The target is a thioesterase domain-containing protein from Plantactinospora sp. KBS50.

Target sequence: MLGWSFGGIMAHAFATRLRAAGEPVDLLTIVDAYPAPPNPTPLDPRHAVAALLISLGITTDALELDAGQALDLATAQGHPVAALGRDRLAAMAITFAANVALQERYAVTRFTGDALLIESDLRHRLDSEAPGSWSPFITGSVDVVRINVPHGALLNPDPAATIAAAVTNRLTPLG

Starting minibinder: RRRRQIIFFSPPDVLPADIDSRATFINLLRDRLNADITLIGIGDSDALRRLADRVGVRYEVRNSIPSPADLLAIIR

Folding the sequences together gives this model.
């Protein structure tokens, strides 16, 4: 199982249910995602655009932005999301908020096995807050590989090659 | 029968500019591990569908955590 961003939450959930059904899971890989803290504060819908920008690595102090302001910020910082334009960026913020709400409402259970966690080392430095831990929700070891790129850059060619090698190195060859 | 299966979960908010790099990643995993890959989109996305078509992998969409019966159907 491999999950990118919010997909990492789903990968954990799917892997946990497969193991509970007696199916093997050779490796759970989570790419820069974390469980919601206990009793999370729900994302205010007025903050959805700003929260999306922060998740993409765009710097802003503002909590309430419309899509036009977000487009201006993305353009000023040279971020590729600016190419979407206003309407697609607004739609992306709606989808992002829906995924955050799913994460907040997900009752995380325990996966039986080992996991590989890929972390954006740059994200940790910028936020200064400790993210939620997977250790309560994984019975085995959590092996952490840190890559010094922003969250949005983790699947660019060079970081992606590091991730693929990390996955390969933790899997026993078949035959 | 001894091929690995990789179930890859992605949110639907993939930028069109990222499709080439995501395709490179999926091809690299498939080739290194001699694996069959299923891409699961968490929500509908034209970008994910185009990615799956480009790399020739099974594509499925789910809006929630799959049921037990659905899980078994995916891994078959």
């Amino acid at each position: 199982m491999l999950g990118w961003s919010f997909g990492g939450i789903m990968a954990h959930a799917f892997a946990t249910r497969l193991r509970a059904a007696g199916e093997p899971v050779d490796l759970l890989t989570i790419v820069d995602a974390y469980p919601a803290p206990p009793n999370p504060t729900p994302l205010d819908p007025r903050h959805a655009v700003a929260a999306l920008l922060i998740s993409l690595g765009i710097t802003t102090d503002a909590l309430e932005l419309d899509a036009g302001q977000a487009l201006d910020l993305a353009t000023a910082q040279g971020h590729p999301v600016a190419a979407l334009g206003r309407d697609r960026l607004a739609a992306m913020a709606i989808t992002f908020a829906a995924n955050v709400a799913l994460q907040e409402r997900y009752a995380v259970t325990r996966f039986t096995g080992d996991a590989l966690l890929i972390e954006s080392d740059l994200r940790h430095r910028l936020d200064s807050e400790a993210p939620g831990s997977w250790s309560p929700f994984i019975t085995g070891s959590v092996d952490v590989v840190r890559i010094n790129v922003p969250h949005g850059a983790l699947l660019n060619p060079d970081p992606a090659a590091t991730i693929a090698a990390a996955v390969t190195n933790r899997l026993t060859p078949l035959g | 029968r001894r091929r690995r299966q990789i179930i890859f979960f992605s949110p639907p908010d993939v930028l069109p500019a990222d499709i080439d790099s995501r395709a490179t990643f999926i091809n690299l995993l498939r080739d290194r591990l001699n694996a069959d890959i299923t891409l699961i989109g968490i929500g509908d996305s034209d970008a994910l569908r185009r990615l799956a078509d480009r790399v020739g992998v099974r594509y499925e969409v789910r809006n929630s955590i799959p049921s037990p019966a659905d899980l078994l159907a995916i891994i078959r």

All structures here, and every gain, loss or neutral effect, are computed rather than measured.

The first mutant, p.Pro11Gln/p.Phe25Leu, is predicted to weaken binding. Phe25, on the binder's first helix, touches target Leu2, Leu155, Ala160 and Ile163; leucine picks up Ala164 but loses Leu2 and Leu155. In a binder loop, Gln11 keeps target Trp4 and adds Phe6, while binder Phe8 loses Trp4. The shorter reach at position 25 may be the cost, though the changes cannot be separated.

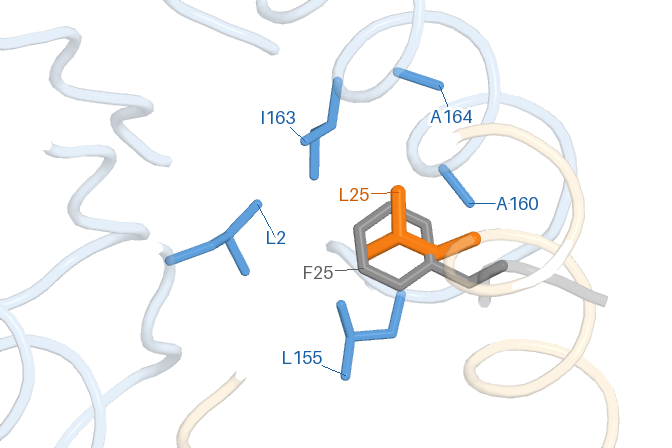
The p.Phe25Leu change, with the old side chain gray, the new one orange, and target residues including Leu2, Leu155 and Ile163 blue. Here and below, any dashes link polar atoms that lie close in one sampled model; the discussion ignores those that don't recur across predictions.

Further along that helix, p.Leu33Lys is predicted to be neutral. Lysine keeps leucine's contacts with target Thr168 and Leu171, presumably through its aliphatic stem, and hydrogen-bonds to the Thr168 backbone. Binder Arg32 also bonds to Thr168, without net benefit, so the starting sequence remains the working design.

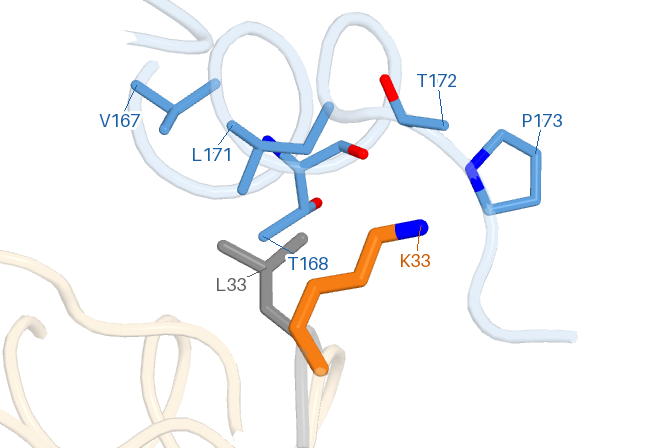
The p.Leu33Lys change beside target Thr168 and Leu171.

The calculation is similarly indifferent to p.Ile65Gly, which is not kept. This loop isoleucine rests against target Met10, Ala13, Arg17 and Tyr106, whereas glycine only grazes Leu102. The contacts do not explain why losing so much is tolerated.

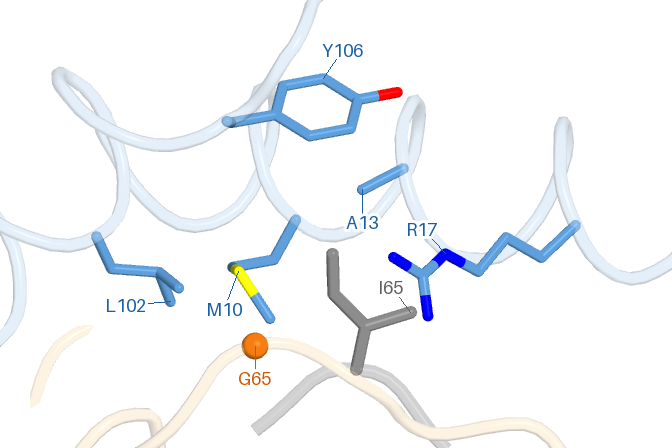
The p.Ile65Gly change near target Met10, Leu102 and Tyr106.

For p.Leu33Tyr/p.Ile65Leu, the predicted effect is negative. Tyr33 retains target Thr168 and Leu171 and adds hydrogen bonds to Val167 and Thr168, while Leu65 has the same partners as isoleucine. No lost contact accounts for the result, and neither change can be singled out.

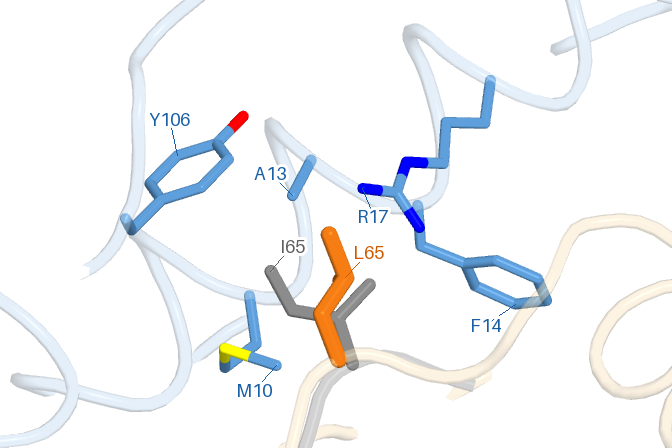
The p.Ile65Leu change among target Met10, Ala13, Arg17 and Tyr106.

Back on the first helix, p.Leu28Gln leaves predicted binding about level and is set aside. Leucine covers target Ala161 and Ala164, glutamine only Ala161. Binder Arg32 gains contact with Ala164 and Ala165, which may compensate.

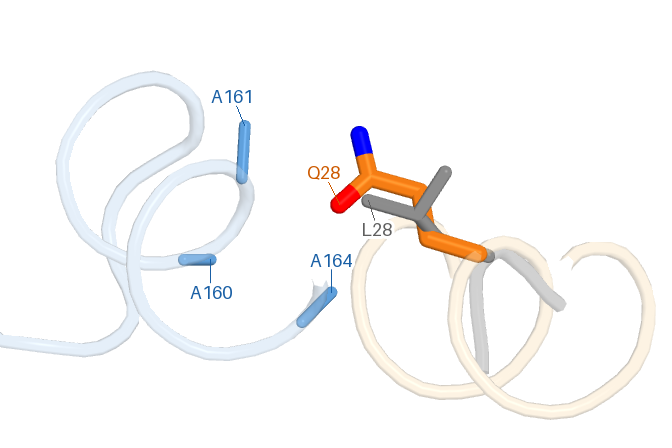
The p.Leu28Gln change opposite target Ala161 and Ala164.

Near the binder's amino terminus, p.Arg3Met makes no appreciable predicted difference. Either side chain merely brushes target Leu174, so its chemistry probably matters little. Arg3 stays.

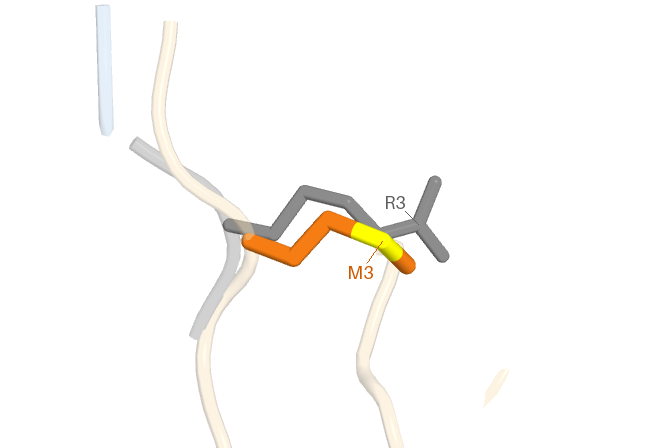
The p.Arg3Met change, with no target residue near enough to draw.

With p.Pro68Leu comes a predicted gain. Proline, in the binder's third helix, has no stable target contact, but leucine reaches target Ala21. Elsewhere, binder Ile40 gains target Phe14 and binder Leu15 loses target Pro80. Leucine plausibly extends the nonpolar contact along the target helix, although removing proline may also help the backbone settle. This mutant becomes the working design.

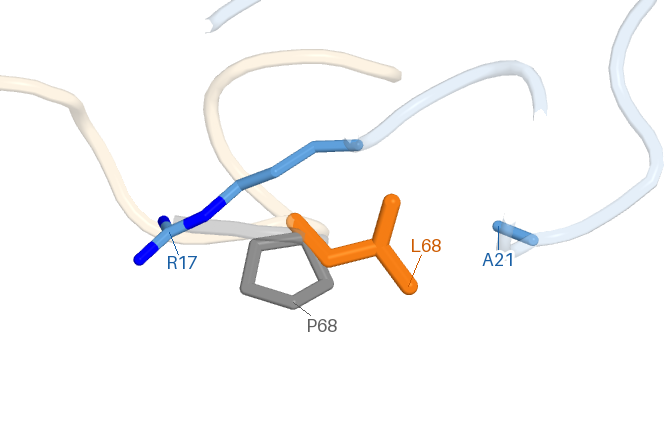
The p.Pro68Leu change next to target Arg17 and Ala21.

On that background, p.Ser21Asp is neutral in the calculation and is not retained. Ser21, in the first helix, now only skims target Leu155, Asn156 and Pro157. Aspartate sits more firmly against the latter two, but the cost of partly shielding a charge from water might offset that.

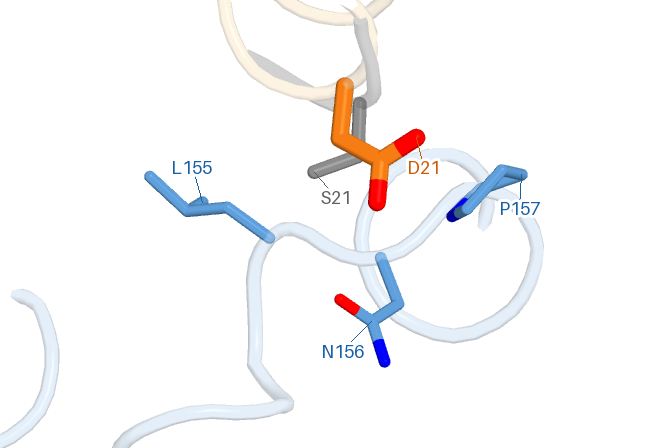
The p.Ser21Asp change by target Leu155, Asn156 and Pro157.

In the binder's first strand, p.Phe9Leu is predicted to improve binding. Both residues make backbone hydrogen bonds with target Leu2 and Trp4 and nestle among Met1, Gly7, Met10, Ala11 and Phe14. The differences lie nearby: binder Pro11 and Ile42 gain target Phe6, and Ile42 makes a backbone hydrogen bond to Asn99, although it loses Gly7 and binder Ile74 loses Phe14. A smaller hydrophobic side chain may let its neighbours seat better. Leu9 joins Leu68 in the working design.

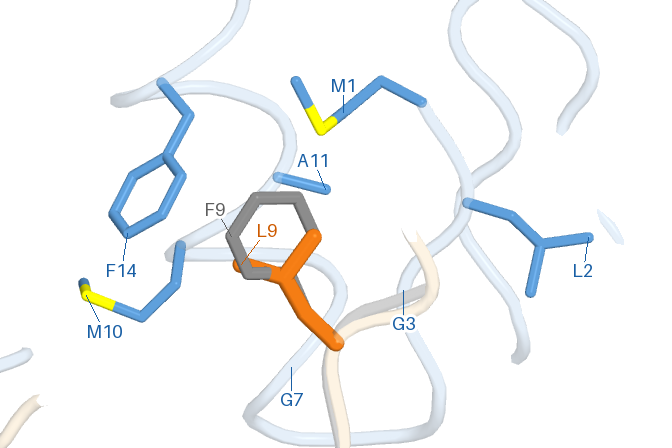
The p.Phe9Leu change surrounded by target Met1, Gly7, Met10, Ala11 and Phe14.

A large predicted loss follows from p.Leu29Tyr. Leu29, on the first helix, faces target Ala164 and Val167. Tyrosine keeps both and adds Leu2, while binder Pro11 loses target Phe6. The bulky ring and its hydroxyl probably fit this nonpolar spot poorly, despite touching more residues.

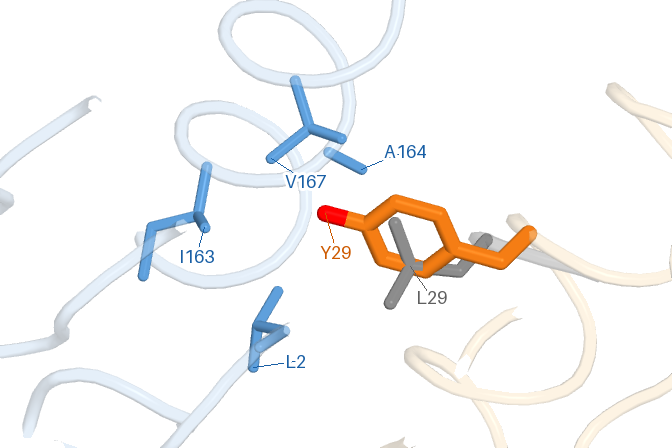
The p.Leu29Tyr change against target Leu2, Ala164 and Val167.

The double mutant p.Asp13Glu/p.Leu33Asn is favored by the calculation. One methylene longer than aspartate, loop residue Glu13 keeps target Met92 and also reaches Phe96. Asn33 gives up target Leu171 but stays against Thr168 and hydrogen-bonds to it, and binder Leu29 gains target Leu2. Either change could be responsible, and both are carried forward.

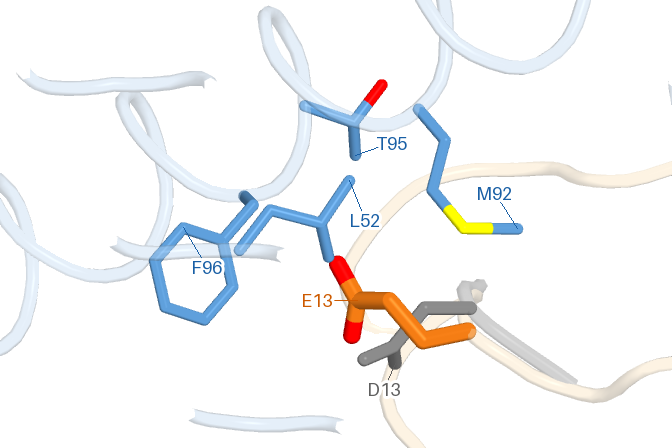
The p.Asp13Glu change near target Met92 and Phe96.

Next, p.Phe8Met/p.Leu68Phe is predicted to impair binding severely. On the first strand, Phe8 spans target Leu2 and Trp4, while methionine holds only Leu2. Phe68 adds target Leu18 and Glu23 to Ala21. Among other shifts, binder Arg22 meets Trp4 and binder Leu29 loses Leu2. Lost aromatic packing at position 8, crowding at 68, or both could explain it.

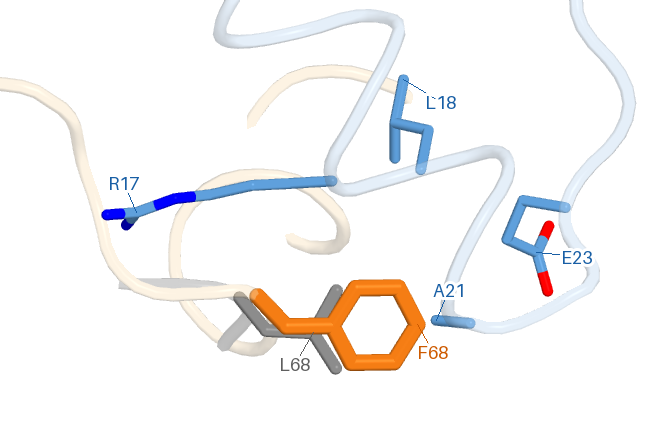
The p.Leu68Phe change alongside target Leu18, Ala21 and Glu23.

The mutant p.Ile65Gln gives a predicted loss. In the working design, isoleucine touches target Met10, Ala13 and Tyr106; glutamine leaves them and scarcely reaches Arg17, and binder Pro11 loses target Phe6. Since glycine is tolerated on the starting background, lost packing alone is an incomplete explanation. A polar group beside this largely nonpolar patch may carry its own cost.

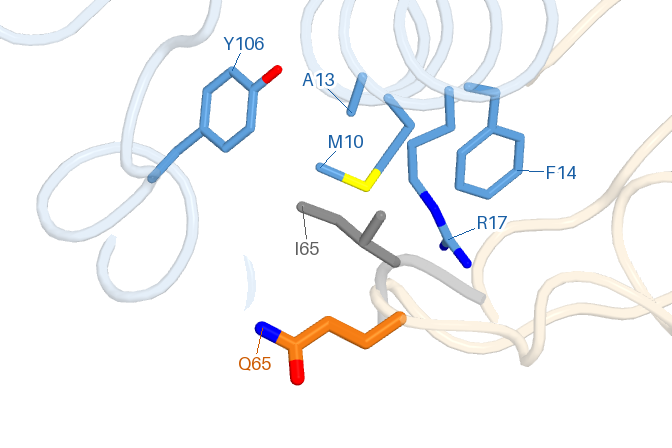
The p.Ile65Gln change with target Met10, Ala13, Arg17 and Tyr106.

At the same position, p.Ile65Asp is disfavored by the calculation. Aspartate also abandons the patch for a glancing contact with target Arg17. Binder Ser64 picks up Met10, but binder Pro11, Glu13 and Ile40 lose target Phe6, Phe96 and Phe14, respectively. Polarity may again contribute, though the background could also explain the contrast with glycine.

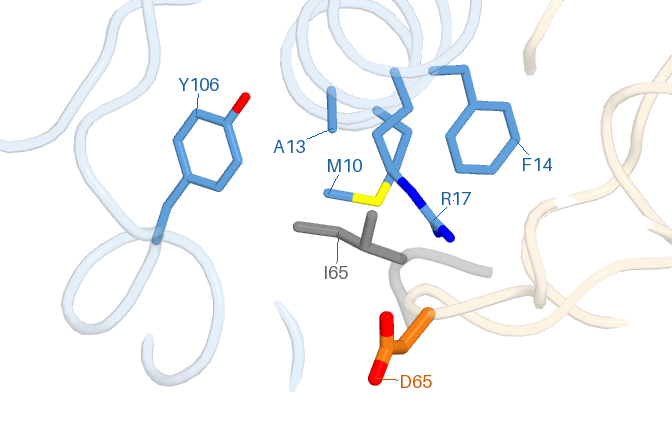
The p.Ile65Asp change with target Met10, Phe14, Arg17 and Tyr106.

The predicted effect of p.Arg4Leu/p.Leu71Asp is strongly negative. Binder Arg4 forms a salt bridge with target Asp26, hydrogen-bonds to the Thr172 backbone and lies against Leu171 and Leu174; leucine keeps only Leu171. On the third helix, Leu71 covers target Phe14, Arg17 and Leu18, whereas aspartate finds no lasting partner. A polar anchor and a hydrophobic one vanish together, so their shares are unknown.

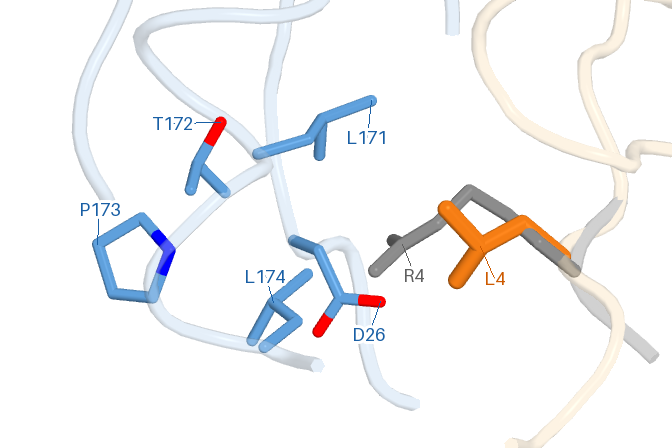
The p.Arg4Leu change near target Asp26, Leu171, Thr172 and Leu174.

The change p.Leu29Lys is predicted to weaken binding greatly. Leucine contacts target Leu2, Ala164 and Val167. Lysine keeps Ala164 but trades the others for Ile163, bonding to its backbone, and binder Asn33 loses its packing against target Thr168. One hydrogen bond probably cannot pay for placing a charge in these nonpolar surroundings.

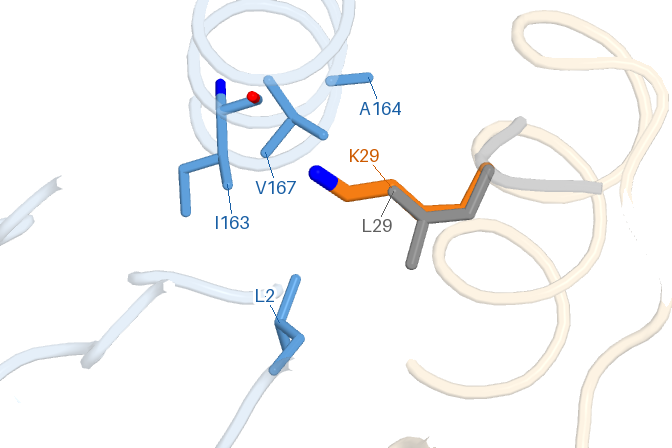
The p.Leu29Lys change among target Leu2, Ile163, Ala164 and Val167.

The best design therefore carries p.Phe9Leu/p.Asp13Glu/p.Leu33Asn/p.Pro68Leu, with a large predicted gain over the start and a confidently modelled interface.

Final sequence: RRRRQIIFLSPPEVLPADIDSRATFINLLRDRNNADITLIGIGDSDALRRLADRVGVRYEVRNSIPSLADLLAIIR

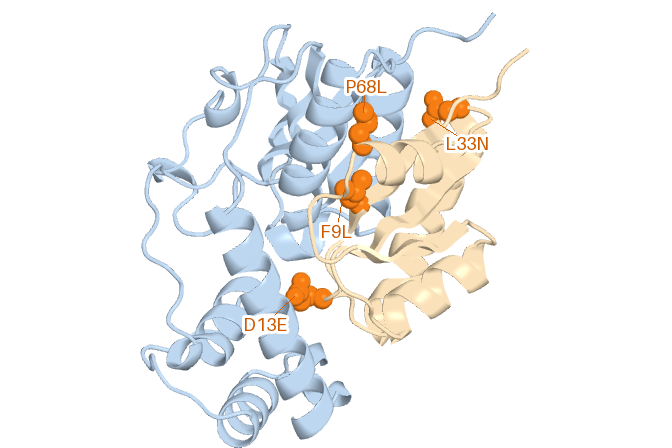
The final complex, with the target pale blue, the binder pale orange and the side chains that differ from the start as orange spheres.

Against this target, the predictions favor a binder strand at positions 7 to 9 that pairs with the backbone of target Leu2 and Trp4, flanked by hydrophobic helix faces. Leucine is preferred to phenylalanine at binder position 9, to proline at 68, and strongly to tyrosine or lysine at 29. Glu13 near target Phe96 and Asn33 beside target Thr168 are favored as a pair.

The predictions also support keeping binder Arg4 for its salt bridge, aromatic Phe8 and Phe25, and hydrophobic Leu71, although that evidence comes from double mutants. Binder positions 3, 21 and 28 tolerate the substitutions tried. The things to avoid are extra bulk or charge at position 29 and polar side chains at 65, and added contacts or hydrogen bonds alone do not ensure a predicted gain.